# Designing a minibinder for ATP synthase subunit delta

The target is ATP synthase subunit delta from Geovibrionaceae.

Target sequence: MKENIIASRYAQALFSEAKSDGKAEDVIAQLSAISALYDASEDFKVLVKNPLIKKEAKQSVIDELKNRGALDEFLYKFLTLLVSKNRLSLLHLIAEQVIAMDMKDKGKAEAFVTVASPLDDASKSSLNDVLSKLTGKKITIRETVDASILGGVIAQVESSLYDASVKGQLNKIKEQLI

Starting binder sequence: MNAIRKAIKRFLEAAKKAPPKNRIFILNLLIYFIEKELSKPDGITEEDRKFLEKFLEEVEKELKEQEEKQ

In silico complex, binder last:
Amino acid sequence: MKENIIASRYAQALFSEAKSDGKAEDVIAQLSAISALYDASEDFKVLVKNPLIKKEAKQSVIDELKNRGALDEFLYKFLTLLVSKNRLSLLHLIAEQVIAMDMKDKGKAEAFVTVASPLDDASKSSLNDVLSKLTGKKITIRETVDASILGGVIAQVESSLYDASVKGQLNKIKEQLI
Amino acid sequence: MNAIRKAIKRFLEAAKKAPPKNRIFILNLLIYFIEKELSKPDGITEEDRKFLEKFLEEVEKELKEQEEKQ
Repeated sequence: MKENIIASRYAQALFSEAKSDGKAEDVIAQLSAISALYDASEDFKVLVKNPLIKKEAKQSVIDELKNRGALDEFLYKFLTLLVSKNRLSLLHLIAEQVIAMDMKDKGKAEAFVTVASPLDDASKSSLNDVLSKLTGKKITIRETVDASILGGVIAQVESSLYDASVKGQLNKIKEQLI
Repeated sequence: MNAIRKAIKRFLEAAKKAPPKNRIFILNLLIYFIEKELSKPDGITEEDRKFLEKFLEEVEKELKEQEEKQ
């Protein structure tokens, strides 16, 4: 879509400039938090998305965030540019793309891990090491507890699925006996 | 209620992952979110209001501690 192309151009420019200035980590942290605000606050979502809200009102909120210490000068200038170009509505897309660019640049991935009961820290560390070796990436575990798997672990990293659940092992045994 | 608590969890996870210097930006954004939710005349339950008011105090305390480390 046309919006994705425009957002991609802003995202590439923002990420490239942030890396050049040694500020990529700062920008990622702030964009992650702004994305959380966007998802959680209907008032902020309306401010960002509604084209009938005047630029001055949008800018006033950006100024408030800066004055509260929620934005550094670099990101404040970027958001001010988006307001001036009537492109603040793209903020959500831009943030998502910059965060994805940063993850790809760092060779990182999230592992979506399903377990029958919560993992202790030792088990999390061991799983992290195994998944990191298998994928060649630096892994961050996002845990979900689902007793229906009966036991063990299911891990999804990007397109790869690693099923070491009791349910999965029982299904493999059934297939071998048939 | 669950949406607010989920949002707060995301902010706290972001703050834990962030370098110490960036935690201040995230905590200030979290305070902004909480204050906007509290300002709604009919947007939250009394239970959620009490939770947010108590949690705001804890976030402000954490922010002060982070500023002293900087």

All structures and binding changes described here are computed predictions, not experimental observations.

## Around the target's Leu37 and Asp39

Does Tyr32Phe + Phe33Gly sacrifice binding strength in the starting binder? Yes, the predicted loss is large. On the binder's second helix, Tyr32 originally rests against the target's Leu37, Glu64, Leu65 and Arg68, and Phe33 against its Leu37, Ala40 and Ser41. The variant cannot be placed reliably. Glycine removes a ring and tends to destabilize helices, making it the likelier culprit, though the lost hydroxyl at position 32 may also matter.

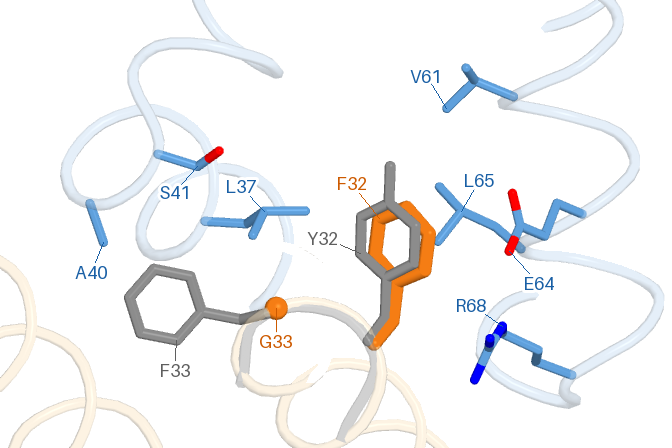
Tyr32Phe + Phe33Gly near the target's Leu37, Ala40 and Arg68, with old side chains in gray, new ones in orange and target residues in blue. These views use one predicted model apiece and draw its polar contacts as dashes; the text goes by what most predictions agree on, which may be fewer bonds.

Is Arg10Phe + Leu29Tyr tolerated without loss of affinity? No, predicted affinity falls. Arg10, on the binder's first helix, forms a salt bridge with the target's Asp39, while Leu29 nestles among the target's Ala33, Ile34, Leu37, Leu65 and Ala70. The variant docks elsewhere, with Phe10 against target residues Val166, Gln169 and Leu170, and Tyr29 against Gly152, Val153 and Ala164. Losing the charge pair and crowding a greasy hollow could each disfavor the original site.

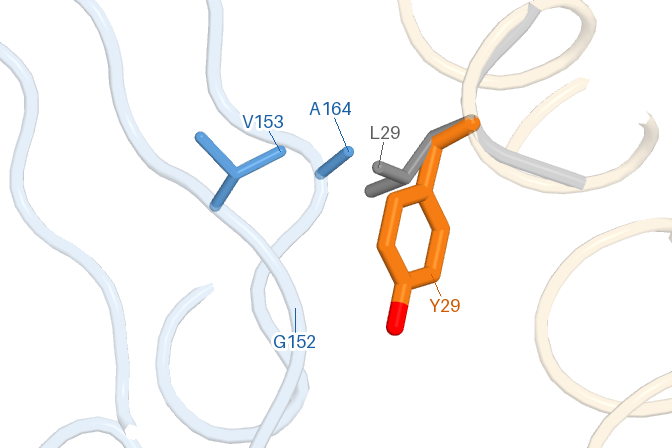
Leu29Tyr near the target's Gly152, Val153 and Ala164, with the old binder laid onto the new pose.

Would the Arg10Pro + Lys40Asn variant be a stronger or a weaker candidate for binding? Much weaker, the prediction suggests, and no dependable pose emerges. Proline cannot replace Arg10's salt bridge to the target's Asp39, and it probably distorts the first helix. The binder's loop residue Lys40 only grazes the target's Asp43, so it seems the smaller loss.

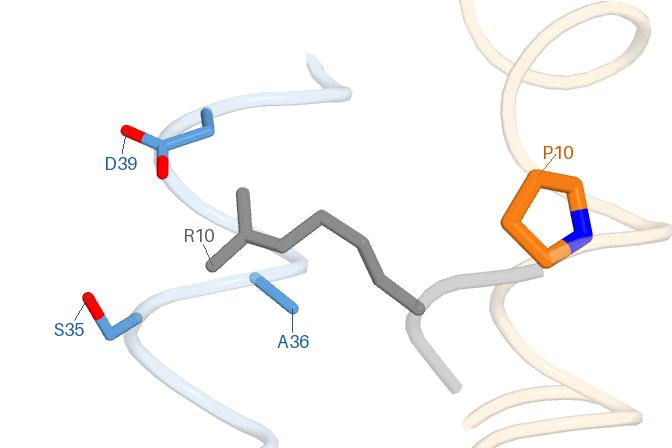
Arg10Pro beside the target's Ser35, Ala36 and Asp39.

Does Tyr32Trp sacrifice binding strength? Yes, modelled strength drops, so the starting design remains the running best. The larger ring keeps tyrosine's partners on the target, reaches Val61 and donates a hydrogen bond to Glu64. These contacts look favorable and do not explain the loss in this round.

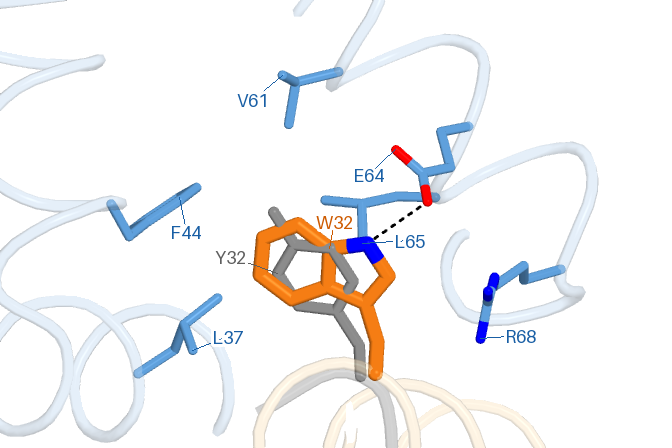
Tyr32Trp among the target's Leu37, Val61, Glu64, Leu65 and Arg68.

## The target's alanine-rich face and its borders

Is Phe11Tyr + Asn28His tolerated without loss of affinity? No, computed affinity falls sharply. The binder's Tyr11 still covers the target's Ala33, Ala36 and Leu37, and adds hydrogen bonds to their helix's backbone. Where Asn28 bonds to the backbone of the target's Arg68 and Gly69, His28 keeps only the Arg68 bond. The binder's Asn22 loses its hydrogen bond to the target's Asp26, although Lys40 gains a salt bridge to the target's Asp43. Burying a hydroxyl on a nonpolar face may be costly, but the pair's effects cannot be separated.

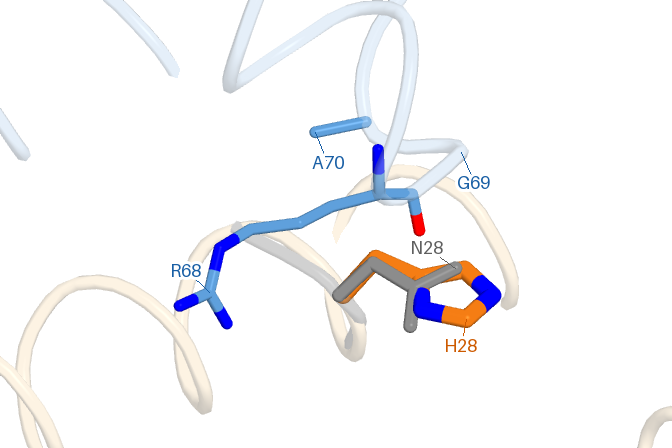
Asn28His beside the target's Arg68, Gly69 and Ala70.

Would Phe11Val + Ile26Trp make a stronger or a weaker candidate? A far weaker one, by prediction, with no trustworthy placement. The binder's Phe11 and Ile26 both lie against the target's Ala33. Valine probably covers too little of this flat surface, while tryptophan may be too bulky to let the helices sit close.

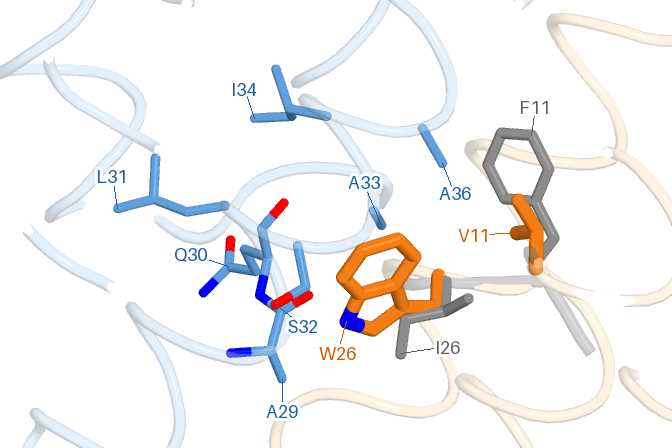
Phe11Val + Ile26Trp near the target's Ala29, Ala33 and Ala36, with the variant laid onto the earlier design's pose.

Does Ala7Met + Lys36His sacrifice binding strength? Yes, predicted strength declines. The binder's Met7 touches the target's Ala40, just as alanine does. Lys36 only brushes the target's Glu64, whereas His36 hydrogen-bonds to the target's Asp43, which also gains a salt bridge from the binder's Lys40. Meanwhile, the binder's Arg10 comes close to the target's Arg142, and repulsion between these positive charges may offset the gains.

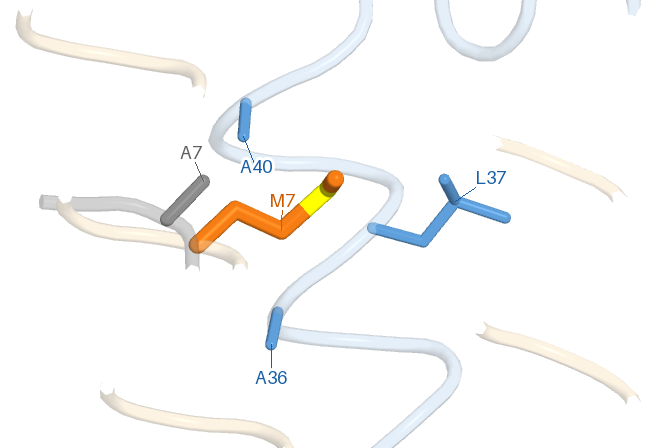
Ala7Met beside the target's Ala36, Leu37 and Ala40.

Is Phe11Tyr + Ile26Phe tolerated without loss of affinity? No, the expected loss is large, and the binder finds no convincing pose. Both changes add bulk where the original side chains meet the target's Ala33. Every variant altering the binder's Phe11 has fared badly, which suggests a close nonpolar fit, though each carries a second change.

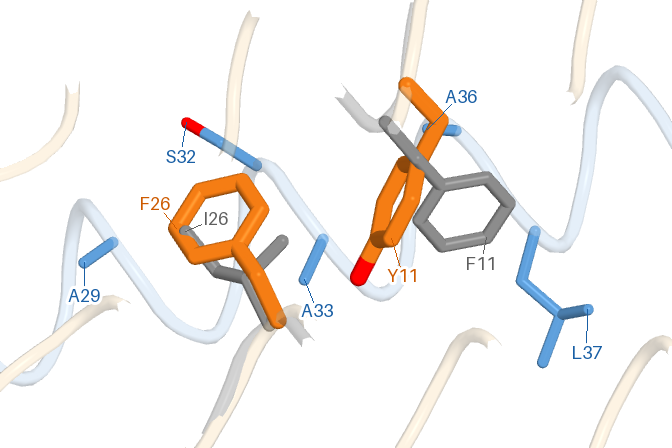
Phe11Tyr + Ile26Phe near the target's Ala33, Ala36 and Leu37.

## The target's Asp26 edge and the loop around Ala70

Would Lys21Ala + Phe25Leu give a stronger or a weaker candidate? Much weaker, it seems from the prediction, so the starting design is still the running best. The binder's Lys21 pairs with the target's Asp26, and Phe25 spreads across the target's Gln30, Ala70, Leu71 and Asp72. With the charge gone and the ring replaced by a smaller side chain, the pose becomes uncertain. Either loss could loosen this end of the second helix.

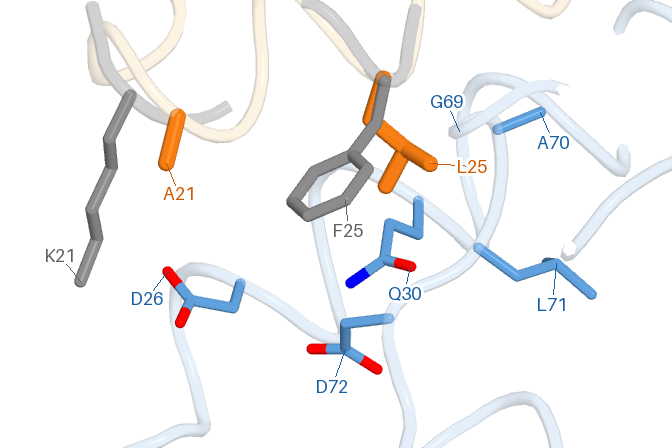
Lys21Ala + Phe25Leu near the target's Asp26, Gln30 and Ala70, with the variant laid onto the earlier design's pose.

Does Phe25Tyr + Asn28Ser sacrifice binding strength? No, predicted strength improves, and both changes enter the running best. The binder's Tyr25 stays against the target's Gln30, Ala70 and Asp72, though not Leu71. Ser28 keeps the hydrogen bond to the target's Arg68 backbone and the packing against Ala70, but lets go of Gly69. The binder's Asn22 also loses touch with the target's Asp26. Contacts alone do not account for the gain; perhaps a hydroxyl suits this polar rim, or serine fits the loop more easily.

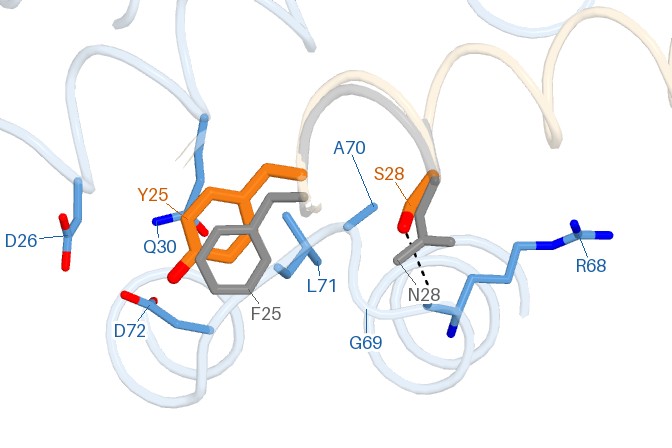
Phe25Tyr + Asn28Ser beside the target's Gln30, Arg68, Ala70 and Asp72.

Is Pro19Asn tolerated without loss of affinity? Yes, and modelled affinity even improves, making this the running best. In the loop before the binder's second helix, proline hardly reaches the target's Glu25, whereas asparagine hydrogen-bonds to it. The binder's Asn22 also recovers its bond and packing with the target's Asp26. This change is made alone, so it earns the credit, probably by offering a donor to an acidic edge and letting the loop settle.

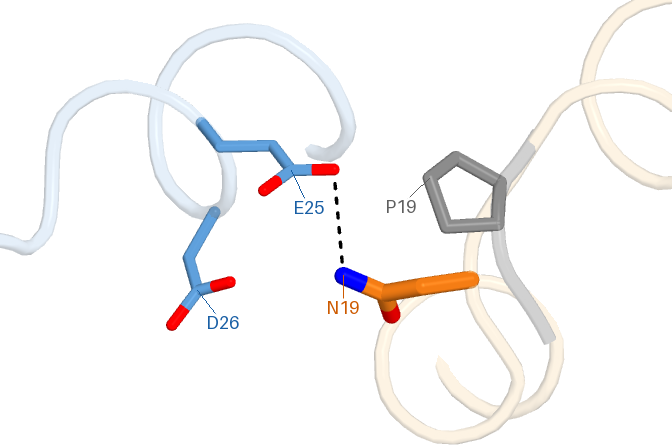
Pro19Asn beside the target's Glu25 and Asp26.

## The binder's aromatic pair and outlying positions

Would Tyr32Trp + Phe33Tyr make a stronger or a weaker candidate? Neither; it is predicted to be about equivalent and is not kept. The binder's Trp32 again adds the target's Val61 and a hydrogen bond to Glu64. Tyr33 retains phenylalanine's partners on the target, Leu37, Ala40 and Ser41, with no evident bond for its hydroxyl. The binder's Ile26 regains contact with the target's Ala33, yet none of this brings a net benefit.

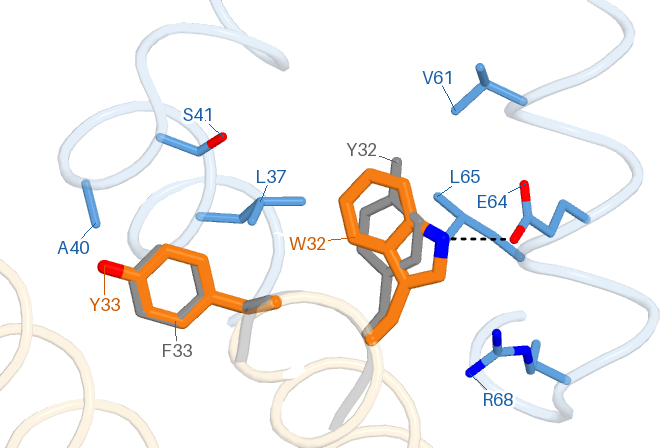
Tyr32Trp + Phe33Tyr near the target's Leu37, Ser41, Val61 and Glu64.

Does Thr45Ser sacrifice binding strength? No, computed strength is essentially preserved, and the running best keeps threonine. Neither side chain at this binder loop position makes lasting contact with the target, so removing a methyl group presumably matters little.

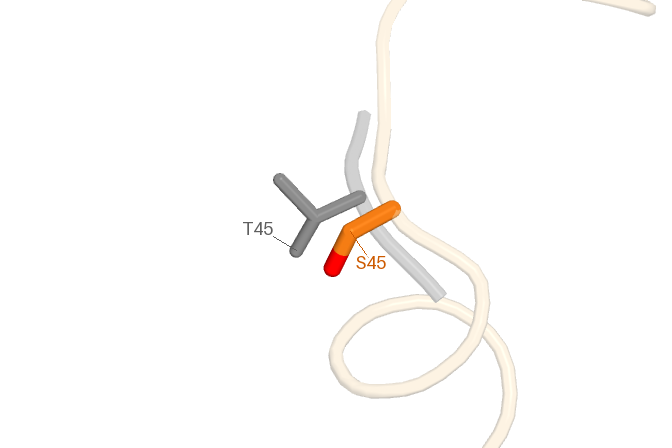
Thr45Ser, with no target residue close enough to be drawn.

Is Ala14Leu + Tyr32Trp tolerated without loss of affinity? Yes, predicted affinity rises, and both changes join the running best. On the binder's first helix, Ala14 makes no stable contact, but leucine reaches the target's Ser32. Trp32 once more adds the target's Val61 and the Glu64 hydrogen bond. Elsewhere, the binder's Arg10 gains a hydrogen bond to the target's Ser35, and Ile26 meets the target's Ala33. Tryptophan brings no improvement in earlier rounds, so leucine may help seat the first helix, but it is never tested alone.

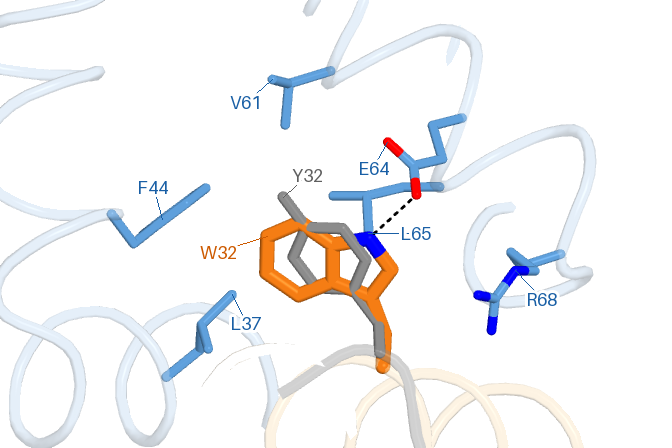
Tyr32Trp surrounded by the target's Leu37, Val61, Glu64, Leu65 and Arg68.

Would Phe33Tyr + Lys50Ala give a stronger or a weaker candidate? Neither; the prediction is about level, and the running best stands. The binder's Tyr33 covers the same target residues as phenylalanine, Leu37, Ala40 and Ser41. Position 50, on the binder's third helix, has no sustained target contact as lysine or alanine. The interface seems indifferent to this pair.

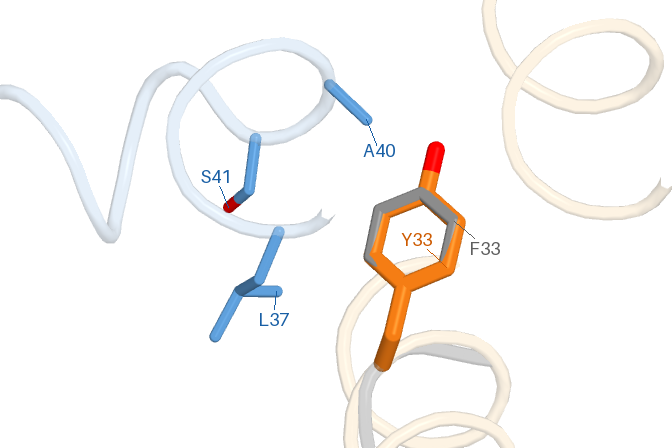
Phe33Tyr beside the target's Leu37, Ala40 and Ser41.

## What this target wants from a binder

The best design carries Ala14Leu + Pro19Asn + Phe25Tyr + Asn28Ser + Tyr32Trp. It is predicted to bind far better than the start, with a confidently modelled interface.

Final binder sequence: MNAIRKAIKRFLELAKKANPKNRIYILSLLIWFIEKELSKPDGITEEDRKFLEKFLEEVEKELKEQEEKQ

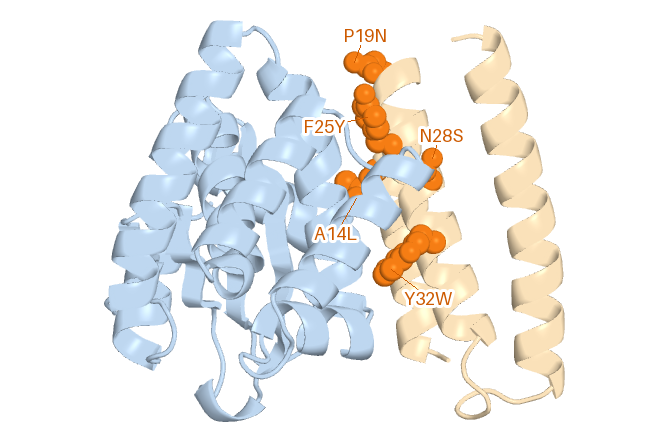
The whole final complex, with the target in pale blue, the binder in pale orange and side chains that differ from the start as orange spheres.

The predictions favor a close-fitting nonpolar center. The binder's Phe11, Ile26 and Leu29 cover the target's surface around Ala33 and Leu37, with Leu14 extending to the target's Ser32. Aromatic rings suit binder positions 25, 32 and 33. Phenylalanine and tyrosine appear interchangeable at 33, while the value of tryptophan at 32 depends on the surrounding sequence.

Around that center, the favored design answers the target's acids with positive charges: binder Arg10 meets target Asp39, Lys21 meets Asp26, Lys36 meets Glu64, and Lys40 meets Asp43. In the other direction, the binder's Glu35 pairs with the target's Arg68. Small polar side chains complete the rim, with the binder's Asn19, Asn22 and Ser28 bonding to the target's Glu25, Asp26 and Arg68 backbone, respectively.

Though drawn mostly from paired changes, the predictions argue against glycine or proline in the contacting helices, replacing Phe11, putting large rings at binder positions 26 or 29, and removing the charges at 10 or 21. They also suggest keeping a ring at 25, and show that extra contacts alone do not guarantee a better design.